An arginine, its long, positively charged side chain extending from a loop between two helices, is the landmark of our site on UPF0235 protein D5R98_06635 from Desulfonatronovibrio. Facing it is a helical minibinder of 77 residues. Nothing here is measured at the bench: structures and binding outcomes alike are computed predictions.

Target sequence: MDFLEKIDDSTWRVRILVQPGAKNSEIQGIQENRLKVRIQARPVEGKANKDLCSFLAQAIGIRKSQLQLEKGLTSRQKSILISGVSEDLRKIFIKKYNHFN

Starting binder: SEEKEEKRKEAIYLIEHFMYNFENSDPEEIEEDEKTFAAMLENNFKKGLLSKNQMKIYRKKFRKAVEKKIEKMRKAQ

This is the structural model for those sequences.
Amino acid sequence: MDFLEKIDDSTWRVRILVQPGAKNSEIQGIQENRLKVRIQARPVEGKANKDLCSFLAQAIGIRKSQLQLEKGLTSRQKSILISGVSEDLRKIFIKKYNHFN
Amino acid sequence: SEEKEEKRKEAIYLIEHFMYNFENSDPEEIEEDEKTFAAMLENNFKKGLLSKNQMKIYRKKFRKAVEKKIEKMRKAQ
């Protein structure tokens, strides 16, 4: 299971599968080694990316500036770097979202 | 339930962690950080992980933290 990769002690990469145009934004769990995230934004590419980062920030409990879209600007398969986070936060994140649907 | 109580403790930890990290964050991010914090509280309240009273307490605490940061920014100018 590889949706969350450790880069260093405070930086991790999360691999995401985005489903835009949903009724409500939510994290659905792990699918195909990616965190599956439904986003309320319409499938206009730029808006969905902004909504994804905003939603993830509040869901994880970090500031939006700690998220950086690394890959997948135009793809539903995205990689986001998360910086400035403790190991404890990573363990909580894994515990909360590491399940298959 | 025991599972629900564990989720409540996690929610509190994440909220407190956010406020701690906000303390020394870039003042230019205040507006965005306010939006993120408000969304954290609302989402956890909807899930039954925060009480109405806890919401009021955290809103007040964060407002004071924002006010301190704005005042600190003004003095540095």

Every change is made in the binder, and each design is built on, and compared with, the best design so far.

## Design 1: His17Trp

Problem: What is the binding outcome of His17Trp, in the first helix?

Solution: A large predicted reduction. His17 rests against target Leu89, whereas the tryptophan version finds no reliable placement on the target. The double ring may be too bulky here. We keep histidine.

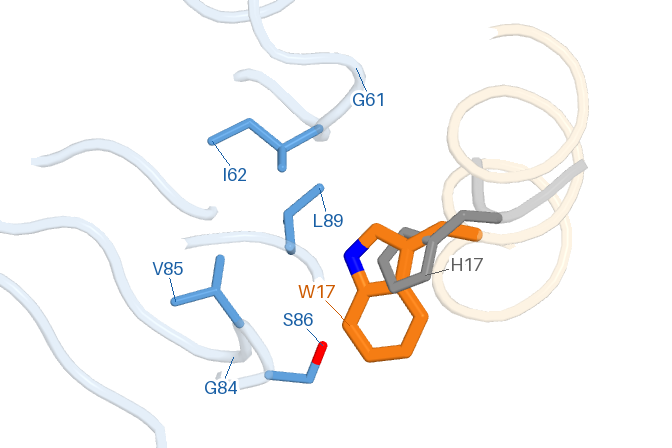
His17Trp, with the old side chain gray, the new one orange, and target residues including Val85 and Leu89 blue. In every panel, a dashed line is a polar contact in that particular model; some don't hold up in repeat predictions, and the text doesn't count them.

## Design 2: Glu10Arg and Leu14Val

Problem: What do Glu10Arg and Leu14Val, both in the first helix, do to affinity?

Solution: They leave predicted affinity about the same. Position 10 trades a salt bridge with target Lys95 for packing against target Ile92. Valine retains leucine's contacts with target Leu89 and Ile92 and adds Gly61. Elsewhere, binder Glu6 loses target Lys95, and binder Met40 loses target Gln58. Gains and losses may cancel, and neither change is kept.

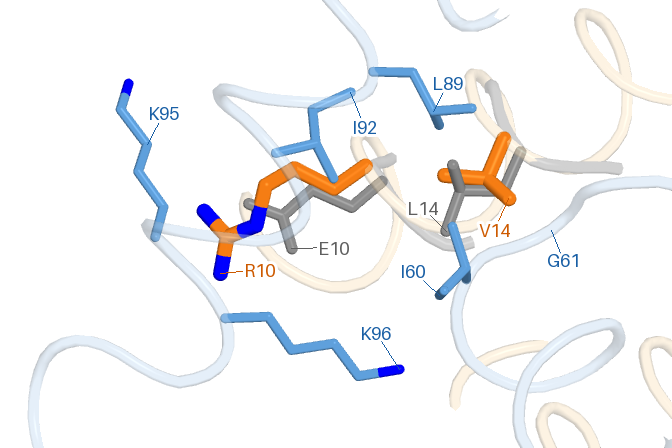
Glu10Arg and Leu14Val with target Gly61, Leu89, Ile92 and Lys95.

## Design 3: Glu6Ser and Glu10Lys

Problem: Is binding preserved, improved or reduced following Glu6Ser and Glu10Lys?

Solution: Greatly reduced, the prediction says. Both first-helix glutamates form salt bridges with target Lys95, and the new design has no credible bound structure. Removing both acids while putting lysine near lysine plausibly turns attraction into repulsion, though we cannot apportion the blame. Both glutamates stay.

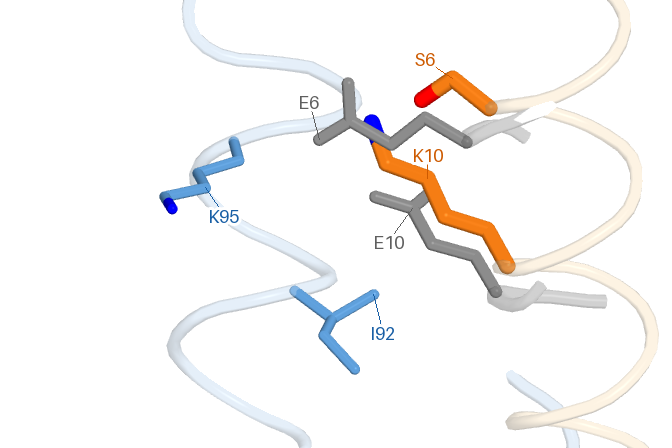
Glu6Ser and Glu10Lys with target Ile92 and Lys95.

## Design 4: Ala39Tyr

Problem: Does Ala39Tyr, in the second helix, give the target a stronger partner?

Solution: No, a far weaker one is predicted. Alanine's methyl group lies against target Gln58; with tyrosine, the binder's position becomes uncertain. Such a close approach probably leaves no room for a ring, so alanine remains.

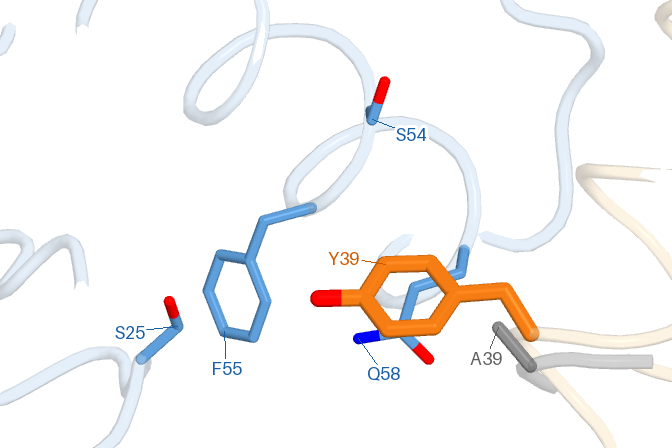
Ala39Tyr with target Ser54, Phe55 and Gln58.

## Design 5: Asn21Ile and Lys47Glu

Problem: Do Asn21Ile and Lys47Glu favor binding or disfavor it?

Solution: They favor it, as modelled. In the first helix, Asn21 only grazes target Arg63, our landmark, along with Gln66 and Gly84; isoleucine packs against the first two. In the second helix, Lys47 sits near the like charge of target Lys96, and glutamate presumably relieves that repulsion, though it makes no lasting contact. Binder Asp33 also gains a salt bridge to target Arg63, and binder Asn43 a hydrogen bond to target Gln58. We cannot divide the credit, and both changes carry forward.

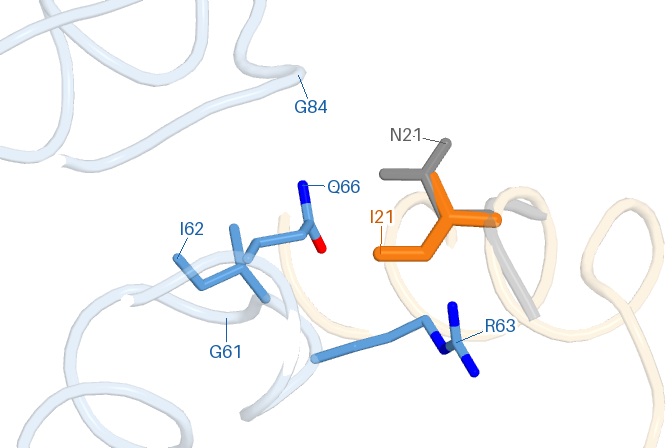
Asn21Ile with target Arg63, Gln66 and Gly84.

## Design 6: Ile21Ser

Problem: Can you tell whether Ile21Ser improves or worsens binding?

Solution: It improves predicted binding. Packing against target Arg63 and Gln66 gives way to a hydrogen bond with Arg63. Binder Glu29 gains packing against target Ser65, while binder Asp33 loses its new salt bridge. A small hydroxyl seems to suit this polar patch better than a branched hydrocarbon. Ser21 joins the best design so far.

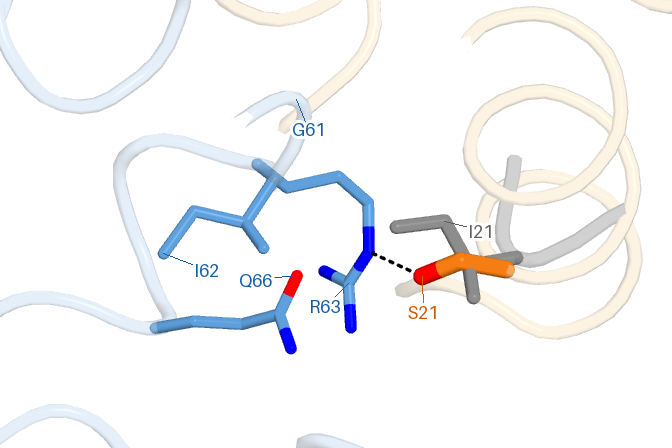
Ile21Ser with target Arg63 and Gln66.

## Design 7: Glu10Arg and Asp33Asn

Problem: What is the outcome of pairing Glu10Arg with Asp33Asn, in the second helix?

Solution: A large reduction in computed binding. Beforehand, Glu10 pairs with target Lys95 and Asp33 lies against target Arg63; afterward, no dependable complex emerges. Losing acids beside both basic residues may be too costly. Glu10Arg is tolerated in Design 2, which casts suspicion on Asp33Asn or the combination, without settling it. We discard both.

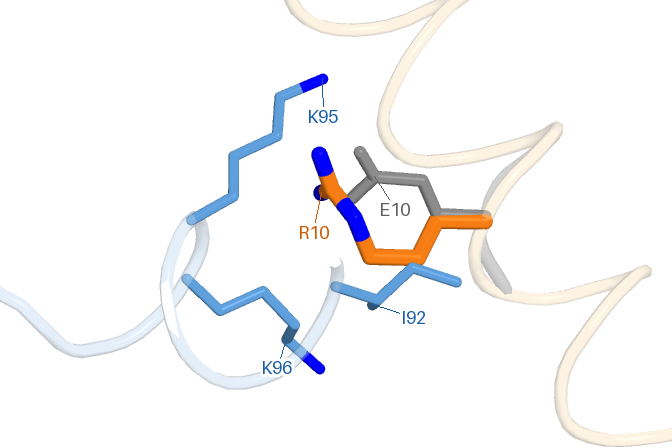
Glu10Arg, laid onto the earlier design's pose, with target Ile92, Lys95 and Lys96.

## Design 8: Glu29Asp

Problem: What does Glu29Asp, in the second helix, do to affinity?

Solution: It lowers predicted affinity. Glutamate makes a salt bridge with target Arg63 and both packs against and hydrogen-bonds to target Ser65. Aspartate merely brushes Ser65, and binder Asn43 loses its bond to target Gln58. The charge is the same but the side chain is a carbon shorter, so reach appears to matter. Glu29 stays.

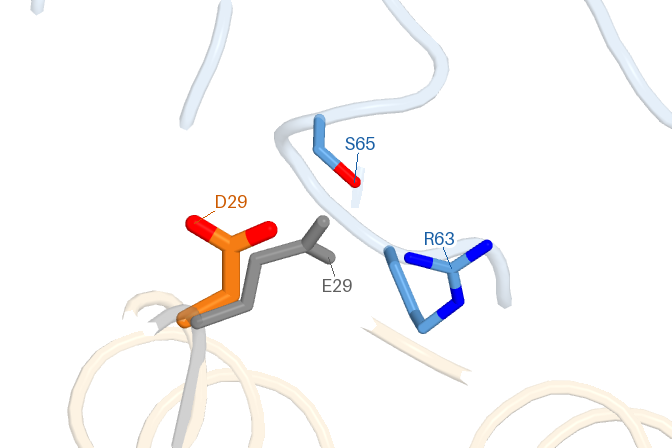
Glu29Asp with target Arg63 and Ser65.

## Design 9: Phe18Trp

Problem: Is binding preserved, improved or reduced after Phe18Trp, in the first helix?

Solution: Sharply reduced, by prediction. Phenylalanine lies against target Ile62 and Arg63, but the tryptophan design cannot be placed with confidence. Both are aromatic, so size or shape is the likely difficulty. We retain Phe18.

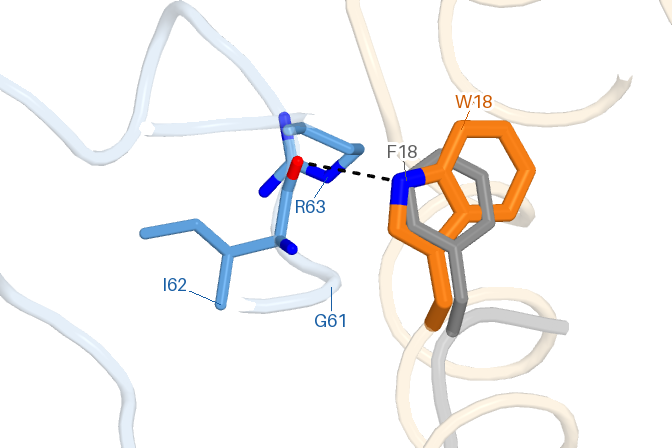
Phe18Trp with target Gly61, Ile62 and Arg63.

## Design 10: Met40Phe

Problem: Does Met40Phe, in the second helix, make a stronger partner than the best design so far?

Solution: Yes, a stronger one is predicted. Methionine touches target Gln58 and Gly61, whereas phenylalanine covers Ala59, Ile60 and Gly61. Binder Phe18 gains packing against target Gly61, as does binder Glu32 against target Lys64. Binder Glu29 loses its packing with target Ser65, and binder Asn43 its bond to target Gln58. Glycine leaves the backbone exposed, which may offer a flat ring a good seat. Phe40 carries forward.

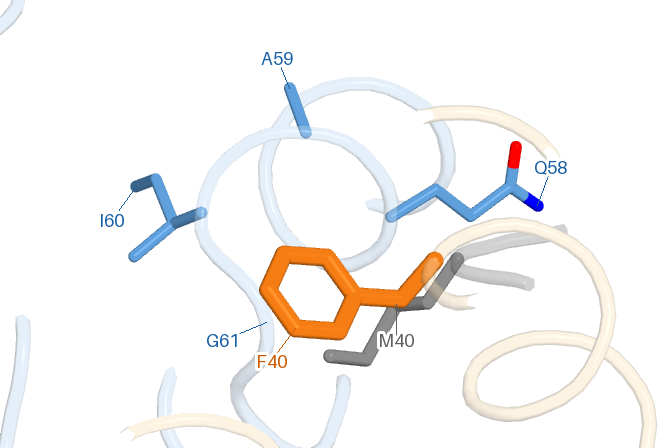
Met40Phe with target Gln58, Ala59, Ile60 and Gly61.

## Design 11: Glu32Asp

Problem: Does Glu32Asp, in the second helix, favor binding or disfavor it?

Solution: Neither, the prediction suggests. Both acids rest against target Lys64, so length seems less critical here than at position 29. We stay with glutamate.

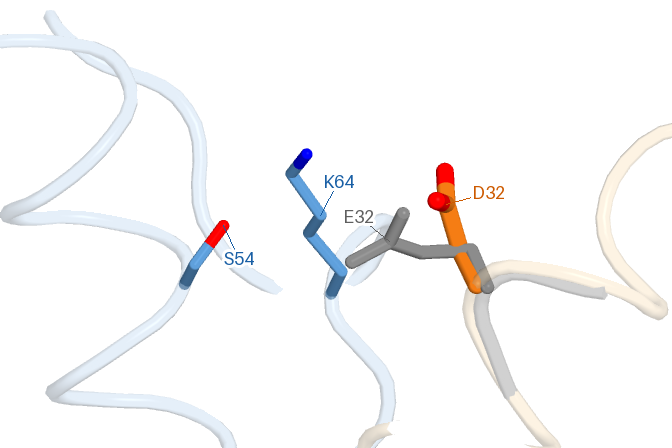
Glu32Asp with target Ser54 and Lys64.

## Design 12: Glu23Lys

Problem: Does Glu23Lys, in the first helix, improve or worsen binding?

Solution: Neither; it is computed to be neutral. Neither side chain holds a contact with the target, which probably explains why reversing the charge matters so little. The change is dropped.

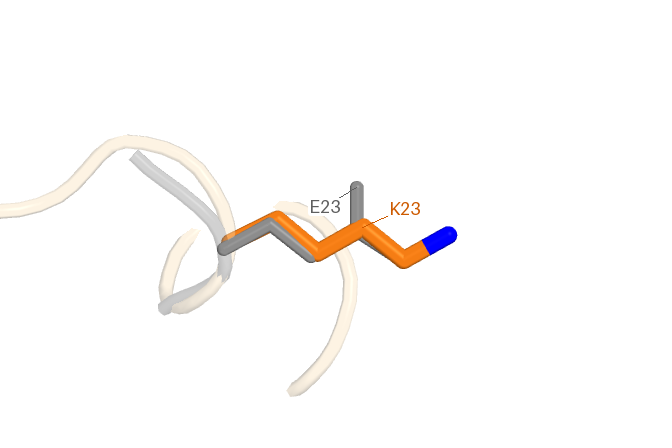
Glu23Lys, with no target residue near enough to draw.

## Design 13: Met19Lys

Problem: What is the binding outcome of Met19Lys?

Solution: No meaningful predicted shift. Although it follows binder Phe18, position 19 engages the target with neither side chain. One step along a helix turns a residue about 100 degrees, so neighbors can have very different surroundings. Met19 stays.

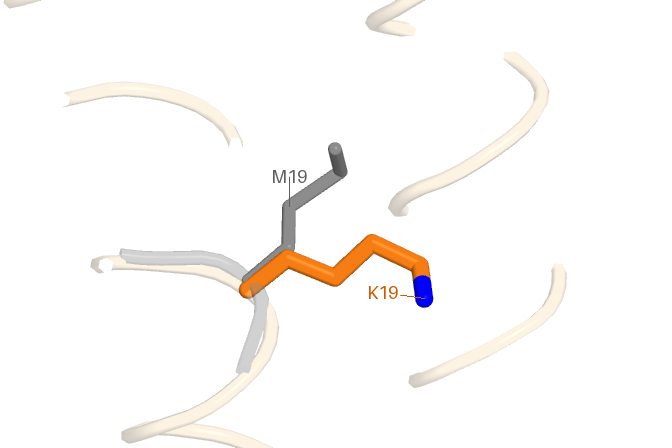
Met19Lys, with no target residue in view.

## Design 14: Asn43Ile

Problem: What does Asn43Ile, in the second helix, do to affinity?

Solution: It leaves modelled affinity essentially unchanged. Asparagine, its hydrogen bond already gone, only skims target Gln58 and Ala59, and isoleucine does likewise. Hydrophobicity apparently buys little without closer contact. We keep asparagine.

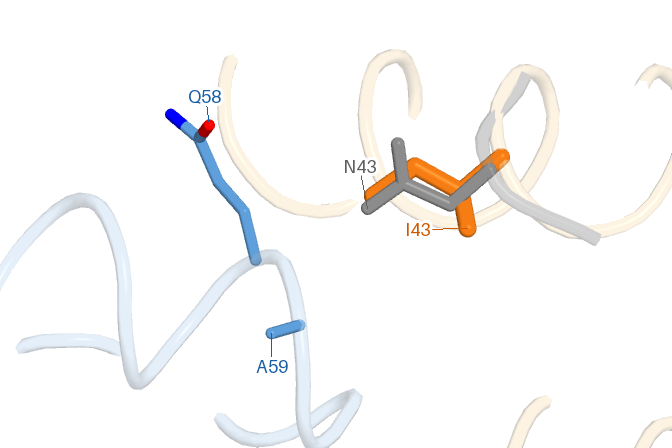
Asn43Ile with target Gln58 and Ala59.

## Design 15: Ala65Leu

Problem: Does Ala65Leu, in the third helix, give the target a stronger partner?

Solution: No, an equivalent one is expected. Neither residue makes steady contact with the target, so the added bulk seems to have nothing there to grip. Alanine remains.

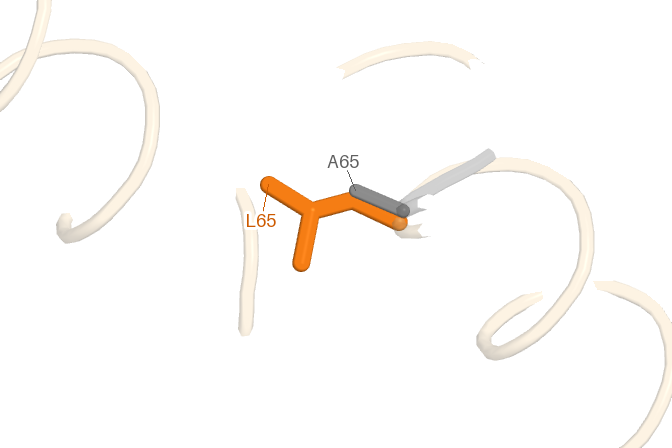
Ala65Leu, with no target residue close enough to show.

## Design 16: Ser25Ala

Problem: Is binding favored or disfavored by Ser25Ala, in the loop after the first helix?

Solution: Neither, as computed. Both small residues sit against target Arg63, suggesting that this hydroxyl is dispensable. With nothing gained, we keep serine.

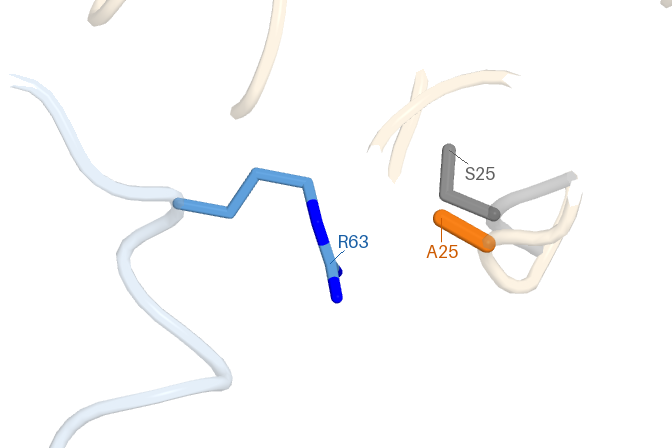
Ser25Ala with target Arg63.

## Design 17: Arg74Leu

Problem: Can you tell whether Arg74Leu, late in the third helix, improves or worsens binding?

Solution: It looks neutral in the prediction. Charged or hydrophobic, this position has no persistent target contact and appears to lie outside the interface. Arg74 stays.

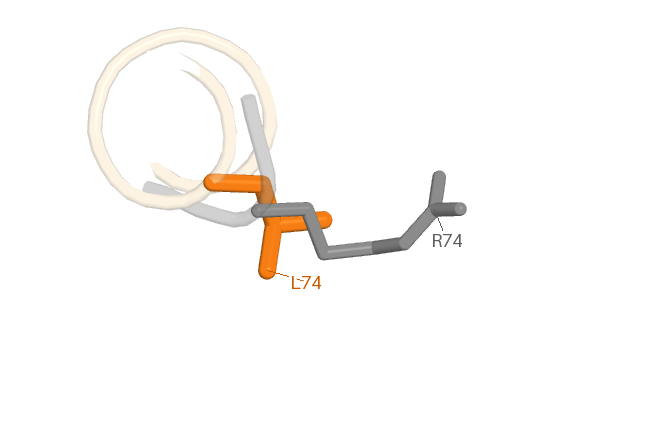
Arg74Leu, with no target residue within drawing distance.

## Design 18: Ala39Ser and Phe40Tyr

Problem: What is the binding outcome of Ala39Ser together with Phe40Tyr?

Solution: A predicted reduction. Ser39 still meets target Gln58, Tyr40 still covers target Ala59, Ile60 and Gly61, and binder Asp33 even regains its salt bridge with target Arg63. The contacts do not explain the loss. Each change adds a hydroxyl that may be costly to bury, but neither is tested alone. We adopt neither.

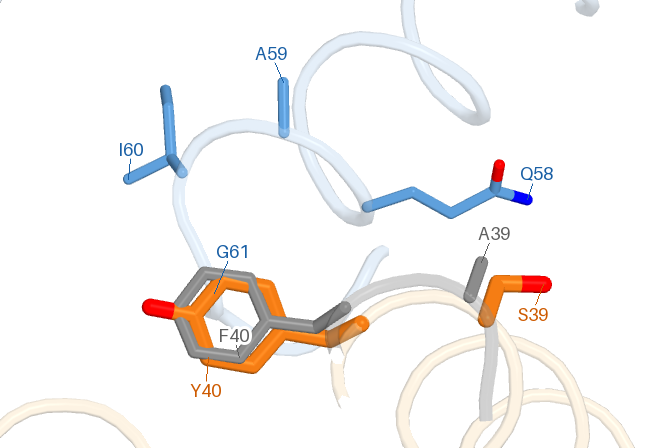
Ala39Ser and Phe40Tyr with target Gln58, Ala59, Ile60 and Gly61.

## Design 19: Glu47Gln

Problem: What does Glu47Gln, in the second helix, do to affinity?

Solution: Predicted affinity stays about level. Neither the acid nor the amide keeps a target contact. If this position contributes in Design 5, removing lysine probably matters more than adding a negative charge. Glu47 remains.

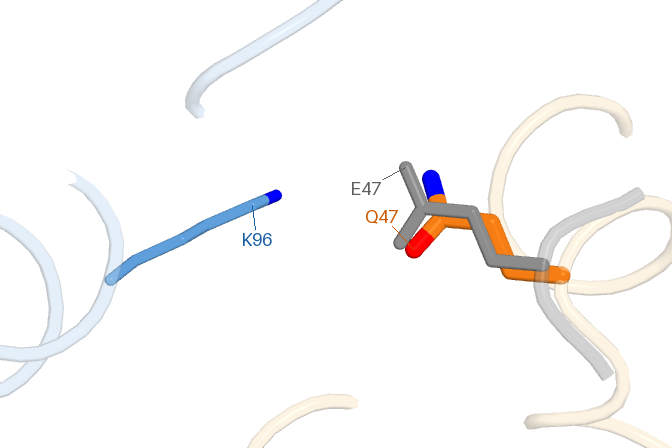
Glu47Gln with target Lys96.

## What the target wants

The overall best is Design 10, which differs from the start by Asn21Ser, Met40Phe and Lys47Glu. It is predicted to bind far better than the starting binder, and its interface is modelled with confidence.

Final binder: SEEKEEKRKEAIYLIEHFMYSFENSDPEEIEEDEKTFAAFLENNFKEGLLSKNQMKIYRKKFRKAVEKKIEKMRKAQ

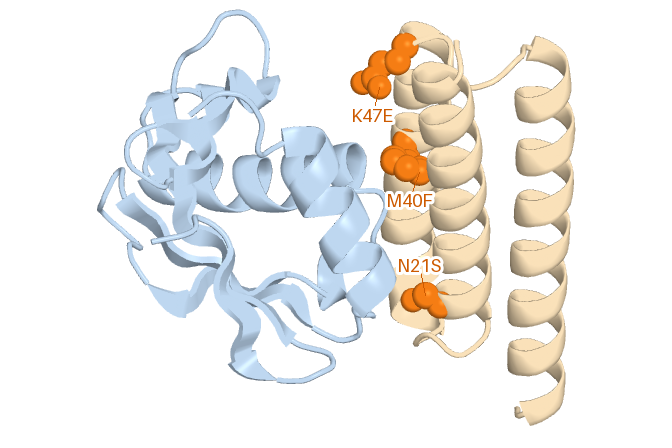
The whole final complex, with the target pale blue, the binder pale orange, and side chains that differ from the start as orange spheres.

The predictions favor a hydrophobic center supplied by the binder's first two helices. Binder Tyr13, Leu14 and His17 cover the patch around target Leu89 and Ile92. Phenylalanines at binder positions 18 and 40 span target Ala59 through Arg63, while binder Thr36 and a small Ala39 fit against target Gln58.

Around that center, they favor polar partners for the target's basic residues. Target Arg63 takes a hydrogen bond from binder Ser21 and a salt bridge from the long Glu29, with Ser25 and Asp33 packed alongside. Binder Glu10 pairs with target Lys95, either acid at binder position 32 suits target Lys64, and glutamate or glutamine serves at binder position 47.

They disfavor tryptophan at binder positions 17 and 18, tyrosine at 39, a shortened acid at 29, hydroxyls added at 39 and 40 together, and the loss of Glu10 along with either Glu6 or Asp33. The changes tried away from the interface, at 19, 23, 65 and 74, leave predicted binding much as it is.